Tuning a nanobody against a Nostocales phosphatase-like domain

The target was the phosphatase-like domain of a beta-lactamase hydrolase-like protein from Nostocales cyanobacteria. Its site combined a largely hydrophobic helical surface with a strand near the N-terminus.

Target sequence: MHTIKKINNDLSICGQIDPEELKQLADEGYKSVLNLRSPDEQGFQDSEELDIQLLGLQYAHLPTKITEINPQIALQIFQKITELPKPTLIHCDSAVRAIAMVLMYIATKQGMCLEEAFKQAENLGLLENFVNVKS

Starting nanobody: QVQLQESGGGLVQAGGSLRLSCTYSGQISYFNITGWFRQAPGKERETVATILDDDEFIQYADAVKGRFTISRDNAKDTVYLEMNSLKPEDTAVYYCASLTVYGNPLNYSNWGQGTQVTVSS

The predicted pose of the binder on its target:
């Protein structure tokens, strides 16, 4: 089980959620889930979308491959985060993609330009693993 | 504002071990990422390891996986880097940095002055 980490009042992140724990999201007051995993990842949960929707939560899925993160993809993810009803849970396999995107989102909403957000996330090691790797 | 102090560097022979400490104080947000970074002479600073809040959200650079372990002791406000099986290419100044969400969430917080790790062959 991956621990959900609250980043601020609106946004939380985690790794892959076990299906038996999805009810907890509704009980804790989340209104939406954003899944960043690609369907070809080992352990991808095919039933997650339906299970989340049956709990009354909004679900969005933006498959993001490790090697394809670039500014255009980041802006698509940021637009979806903005659109989703809050509180929103953003997740991937091990949470690292989610951490990177959420921190960059918050920074750009506070006025950081996207190029600087990428640079700072890279300096923290968040994008090197997200871009270069293996989970 | 978070304040950071590194310690534990030194000279060690290849194959040896060191433990670095990063002690922090000051205001801590909902969210606290701490990272260890290193810079060898003539090279750019690179990420070594990061830890979020506890040991469930940890990542390592490929070059150190299986040899280095990052951990956190919240009772001591300290993040550790346990370095085993050290190689001459691990020689660098090691820095820690911590991230908060109160200001710019991607901006470096305070950095320490660094601690030198030298691995002789």
């Amino acid at each position: 089980m991956h621990t959900i980490k609250k980043i601020n009042n609106d946004l939380s992140i985690c790794g892959q959620i076990d299906p038996e724990e999805l009810k907890q999201l509704a009980d804790e007051g989340y209104k939406s889930v954003l899944n960043l995993r690609s369907p070809d990842e080992q352990g991808f949960q095919d039933s997650e979308e339906l299970d989340i929707q049956l709990l009354g939560l909004q679900y969005a899925h933006l498959p993001t491959k490790i090697t394809e993160i670039n500014p255009q993809i980041a802006l698509q993810i940021f637009q979806k985060i903005t659109e989703l009803p809050k509180p929103t849970l953003i997740h991937c396999d091990s949470a690292v993609r989610a951490i990177a995107m959420v921190l960059m989102y918050i920074a750009t909403k506070q006025g950081m330009c996207l190029e600087e957000a990428f640079k700072q996330a890279e300096n923290l090691g968040l994008l090197e693993n997200f871009v270069n790797v293996k989970s | 504002q978070v304040q950071l102090q590194e310690s534990g560097g030194g000279l060690v022979q290849a194959g040896g071990s060191l433990r670095l400490s990063c002690t922090y104080s000051g205001q801590i947000s909902y969210f606290n990422i701490t990272g260890w970074f290193r810079q060898a002479p003539g090279k750019e600073r690179e990420t070594v390891a990061t830890i979020l809040d506890d040991d469930e959200f940890i990542q390592y650079a490929d070059a150190v996986k299986g040899r280095f372990t990052i951990s956190r002791d919240n009772a001591k406000d300290t993040v550790y880097l346990e370095m085993n099986s050290l190689k001459p290419e691990d020689t660098a100044v090691y820095y820690c940095a911590s991230l908060t969400v109160y200001g710019n969430p991607l901006n470096y917080s305070n950095w320490g002055q660094g601690t030198q790790v030298t691995v002789s062959s």

All structures were predicted, and all binding outcomes were computed from them rather than measured. Numbering runs sequentially along each chain, not by an antibody scheme. Mutations were always in the nanobody, and each mutant was built on the running best.

1. F57Q replaced a CDR2 phenylalanine that rested against the target's Thr3, Lys5 and Ala95. Under this mutation, predicted affinity held roughly steady, and the starting design stayed. The glutamine hydrogen-bonded to the target's Ser94 backbone, perhaps offsetting the loss of the ring and of a salt bridge from nanobody Asp54 to target Lys5.

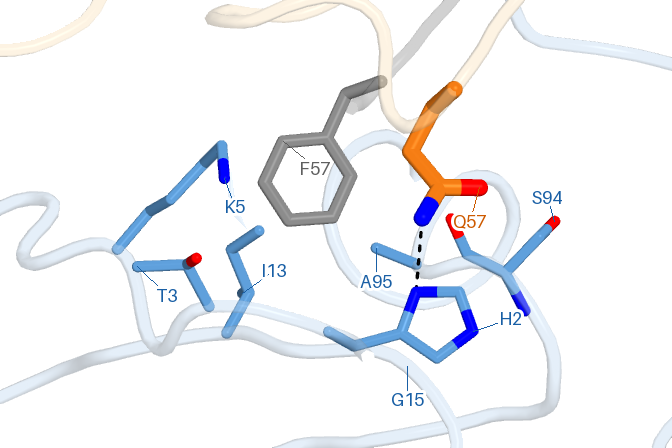
F57Q near target Thr3, Lys5, Ser94 and Ala95, with the old side chain gray, the new one orange and target residues blue. Throughout, dashed lines are the polar contacts of just the one model drawn; the discussion ignores those that don't recur across predictions.

2. Q59R and N107R changed a CDR2 glutamine lying against target Val96 and a CDR3 asparagine that grazed target Gln120. Scoring suggested better binding, and both were carried forward. Arg59 met the target's Phe130, while Arg107 formed a salt bridge with its Glu116. Long, positive side chains plausibly suited this acidic stretch, but neither mutation could be credited alone.

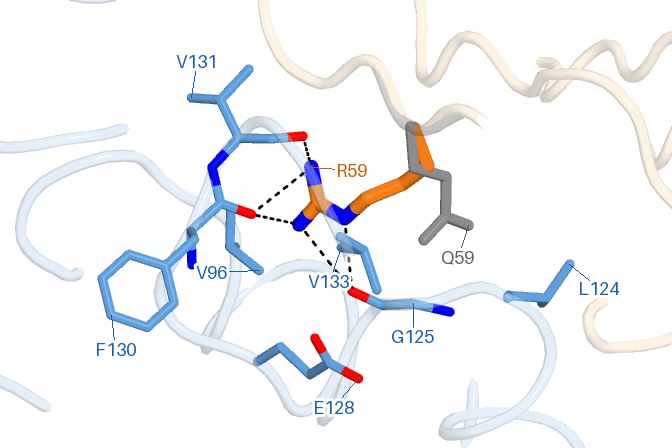
Q59R near target Val96, Glu128 and Phe130, with the old binder laid onto the new pose.

3. L106I altered a CDR3 leucine nestled among the target's Leu103, Met104, Ala107, Met112, Ala117, Gln120 and Ala121. Following this mutation, the target was predicted to be bound less well, so leucine remained. The pose shifted, leaving isoleucine against target Ile106, Ala107 and Gln110. Isoleucine branches closer to the backbone, which may have fitted the pocket less comfortably.

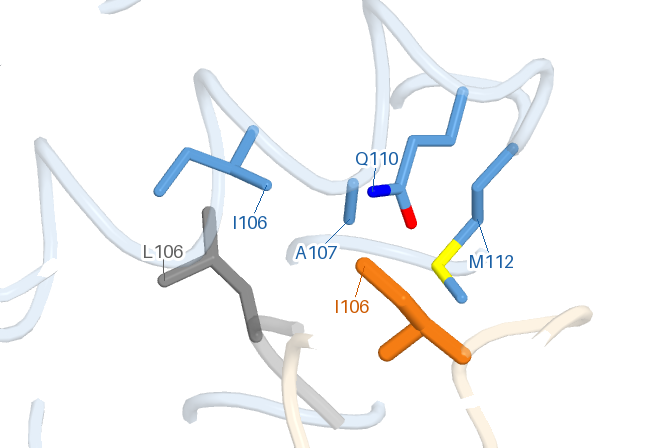
L106I near target Ile106, Ala107, Gln110 and Met112, with the old binder laid onto the new pose.

4. L99T replaced a CDR3 leucine that touched target Leu124. Given this change, the mutant was expected to surpass the running best, and it took over. Threonine made no lasting contact, and nanobody Arg107 lost its salt bridge. However, nanobody Ile33 reached Leu124, Glu56 paired with target Lys5, and Asn104 met target Ala107. A smaller, polar residue may have let the surrounding loops settle.

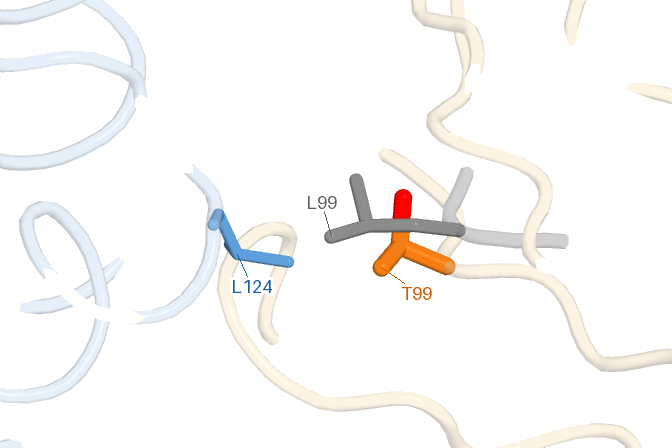
L99T beside target Leu124.

5. P105W put tryptophan in place of a CDR3 proline seated on the target's Leu103, Ile106 and Ala107. Under this mutation, predicted affinity fell sharply, and proline was kept. No reliable binding arrangement emerged, so there were no new contacts to interpret. Proline's compact ring and backbone restraint may both have mattered.

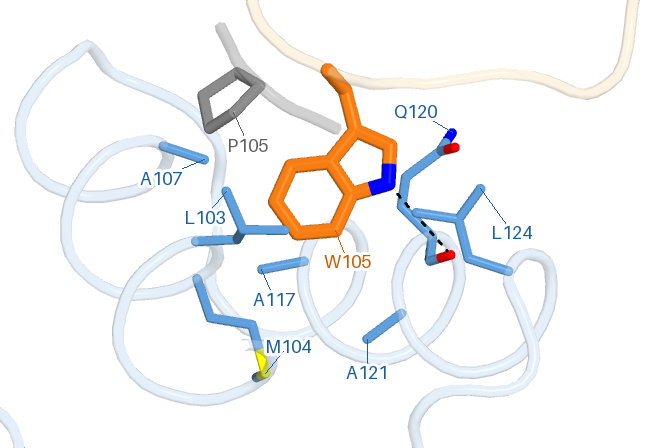
P105W near target Leu103, Met104, Ala107 and Leu124.

6. L52D introduced a negative charge where a CDR2 leucine had leaned on target Ile99. Scoring pointed to better binding, and the mutation joined the running best. Aspartate found no consistent partner, and nanobody Asp53 lost its salt bridge to target Lys5. Meanwhile, nanobody Tyr30 gained contact with Lys5, and Phe57 with target Gly125 and Leu126. The benefit was probably indirect, arising from how these aromatic rings sat.

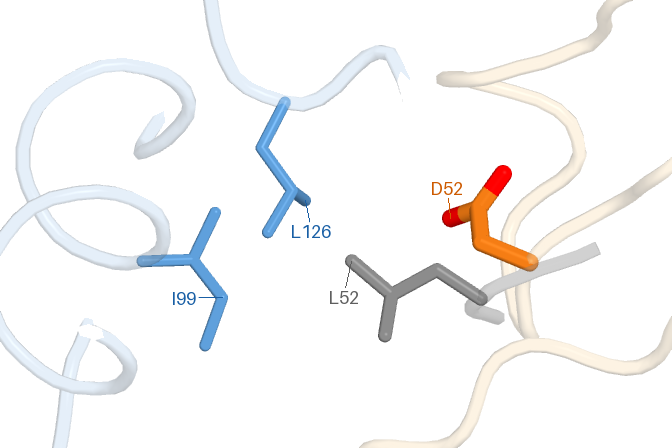
L52D near target Ile99 and Leu126.

7. T99V swapped the hydroxyl for a methyl group on a threonine that only brushed target Leu124. Following this swap, predicted binding was far worse, and threonine stayed. Valine hardly touched Leu124 either, but the pose moved, and the contacts just gained by nanobody Tyr30 and Phe57 vanished. With both leucine and valine faring worse than threonine, polarity here may have helped position the loop.

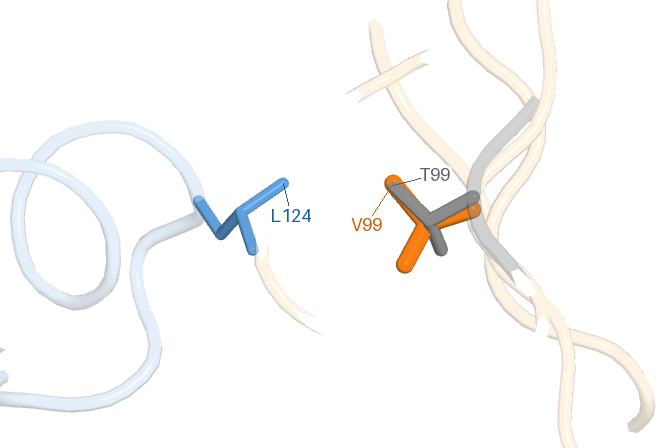
T99V beside target Leu124.

8. G103L and Y108F changed two CDR3 residues: a glycine whose backbone hydrogen-bonded to target Gln110, and a tyrosine resting on target Leu124. Given the pair, the mutant was expected to fall short of the running best and was dropped. The new leucine only skimmed Gln110, without the hydrogen bond, while phenylalanine still met Leu124. Losing that bond, glycine's flexibility or tyrosine's hydroxyl could each have contributed.

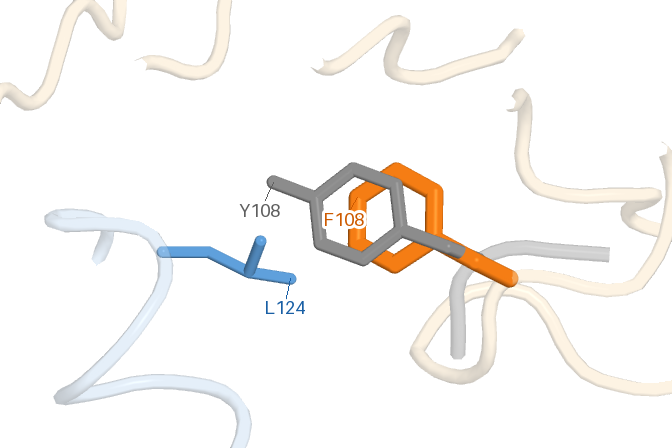
Y108F beside target Leu124.

9. P105R and L106I together replaced the proline on target Leu103, Ile106 and Ala107 and the leucine in the pocket, which now included target Leu124. Under these mutations, predicted affinity was about level, and the running best stood. The nanobody adopted a different pose. Its isoleucine took over proline's former partners and made a backbone hydrogen bond to target Gln110, while arginine made little contact. This alternative fit may have compensated for leaving the pocket.

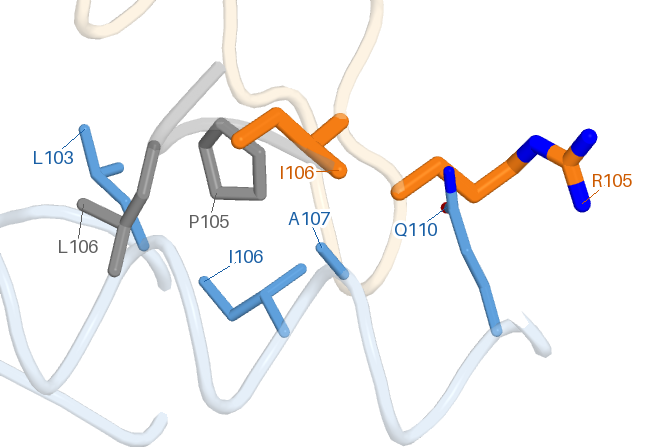
L106I and P105R near target Leu103, Ile106, Ala107 and Gln110, with the old binder laid onto the new pose.

10. P105R alone replaced the proline lying on target Leu103, Ile106 and Ala107. Scoring suggested much poorer binding, and the mutation was discarded. As with tryptophan, the complex could not be modelled with confidence. A long, charged side chain probably suited this hydrophobic patch poorly, and its tolerance in mutant 9 seemed to depend on the accompanying isoleucine.

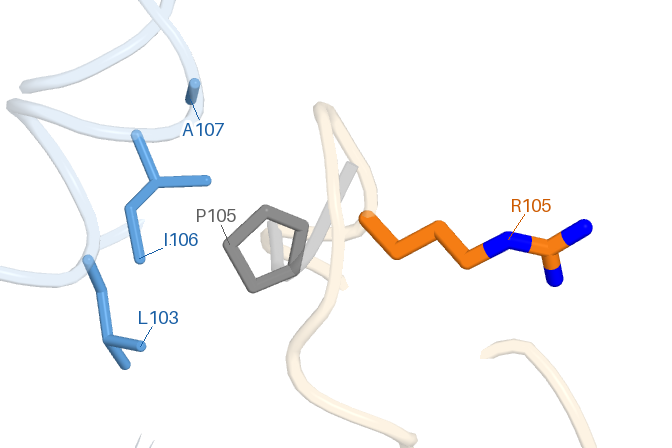
P105R near target Leu103, Ile106 and Ala107.

11. L106I was tried alone on the current background, where leucine touched the target's Met104, Ala107, Met112, Ala117, Gln120, Ala121 and Leu124. Following this mutation, the target was predicted to be bound far more weakly, and leucine again remained. Isoleucine kept most of those partners, but the pose shifted, and nanobody Phe57 left target Gly125 and Leu126. A small difference in shape apparently carried across the interface.

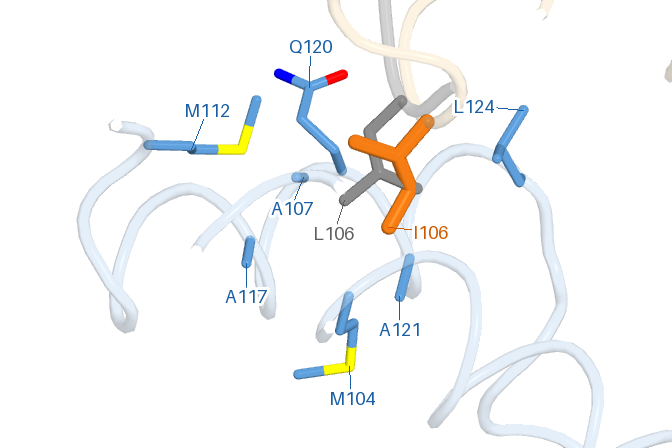
L106I among target Met104, Ala107, Met112, Ala117, Gln120, Ala121 and Leu124.

12. R59K changed an arginine that by now hydrogen-bonded to the target's Glu122 and Asn123 backbones, lay against Gly125 and formed a salt bridge with Glu128. Given lysine, the mutant was expected to trail the running best, so arginine stayed. Lysine preserved the Glu128 and Glu122 interactions but lost the others. Charge alone seemed insufficient, as arginine's broad guanidinium group can serve more acceptors at once.

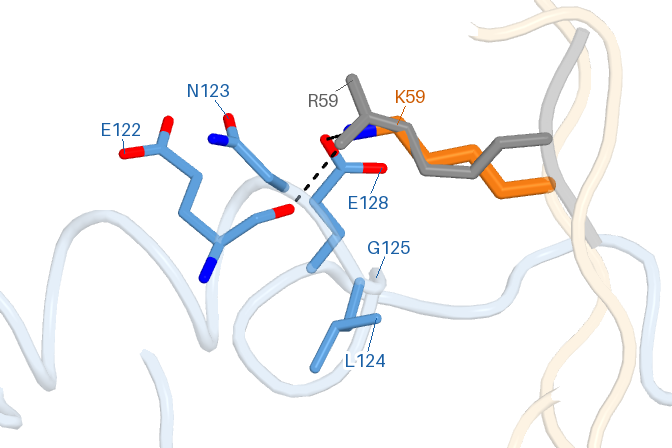
R59K near target Glu122, Asn123, Gly125 and Glu128.

13. F57L shrank the ring that now spanned the target's Val96, Ile99, Gly125 and Leu126. Under this mutation, modelled affinity went down, and phenylalanine was retained. Leucine reached only Leu126, probably being too small to bridge the patch. Glutamine had been tolerated earlier, but at that stage the ring had different partners.

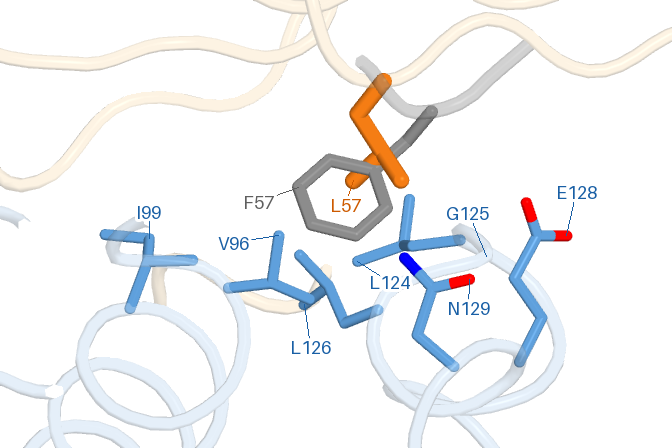
F57L near target Val96, Ile99, Gly125 and Leu126.

14. F31M replaced a CDR1 phenylalanine set against the target's Ile99, Leu103 and Leu126. Scoring indicated poorer binding, and the mutant was set aside. Methionine kept Ile99 but exchanged the two leucines for target Lys5 and Ile7. A flexible chain may have filled the hydrophobic cluster less well than a rigid ring.

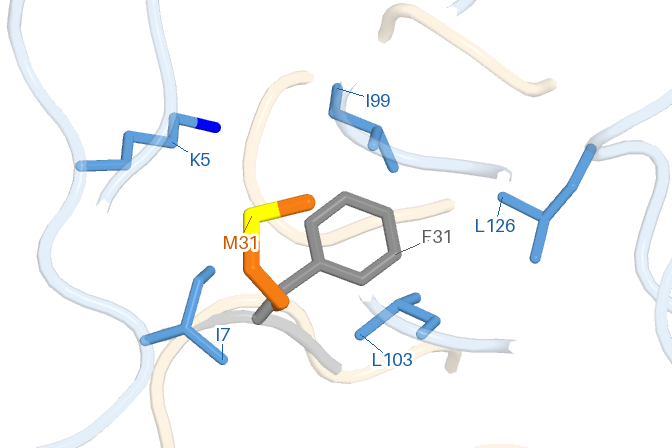
F31M near target Lys5, Ile7, Ile99, Leu103 and Leu126.

15. Y108N removed the CDR3 ring resting on target Leu124. Following this mutation, the target was predicted to be bound much less well, and tyrosine stayed. Asparagine hydrogen-bonded to target Gln120, but the pose moved, and nanobody Ile33 also lost Leu124. The polar bond was probably a poor trade for covering that leucine.

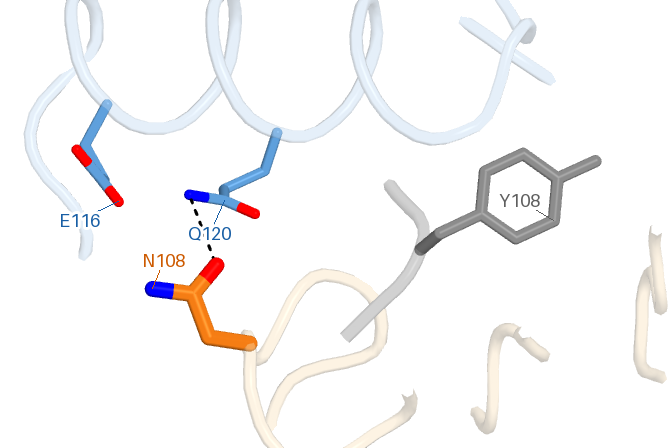
Y108N near target Glu116 and Gln120, with the old binder laid onto the new pose.

16. Y30N and L106I changed a CDR1 tyrosine lying on target Lys5 and Ile7 and the leucine in the pocket between target Met104 and Leu124. Given both, the mutant was expected to fall far short of the running best and was not kept. Asparagine made no stable contact, and isoleucine stayed in the pocket as the pose shifted. L106I alone had already caused a large predicted loss, so the cost of Y30N remained unclear.

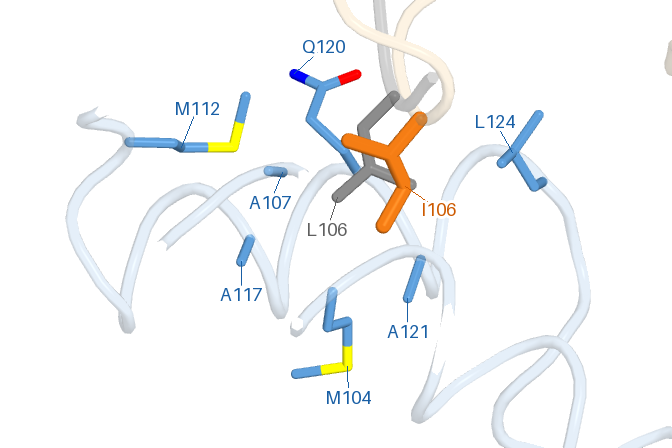
L106I among target Met104, Ala107, Met112, Gln120 and Leu124.

The best design overall was mutant 6, carrying L52D, Q59R, L99T and N107R. It was predicted to bind far better than the starting nanobody, although its interface was modelled with only moderate confidence.

Final nanobody: QVQLQESGGGLVQAGGSLRLSCTYSGQISYFNITGWFRQAPGKERETVATIDDDDEFIRYADAVKGRFTISRDNAKDTVYLEMNSLKPEDTAVYYCASTTVYGNPLRYSNWGQGTQVTVSS

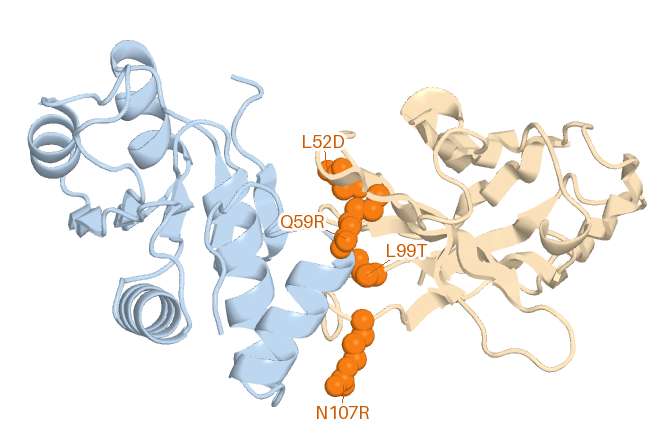
The final complex, with the target pale blue, the binder pale orange and the side chains that differ from the start as orange spheres.

The predictions favored a hydrophobic CDR3 anchor, with nanobody Pro105 on target Leu103, Ile106 and Ala107, and Leu106 in the adjoining pocket. They also favored aromatic rings at position 31 against target Ile99, Leu103 and Leu126, at 57 across Val96 to Leu126, and at 108 over Leu124. Arginine at 59 suited target Glu128 and the nearby backbone, while the backbone of nanobody Gly103 bonded to target Gln110. Threonine at 99 and aspartate at 52 were preferred to leucine despite making little direct contact.

The predictions argued against bulky replacements at 105 or isoleucine at 106 on their own, hydrophobic residues at 99, lysine at 59, and giving up the rings at 31, 57 or 108 in the final pose.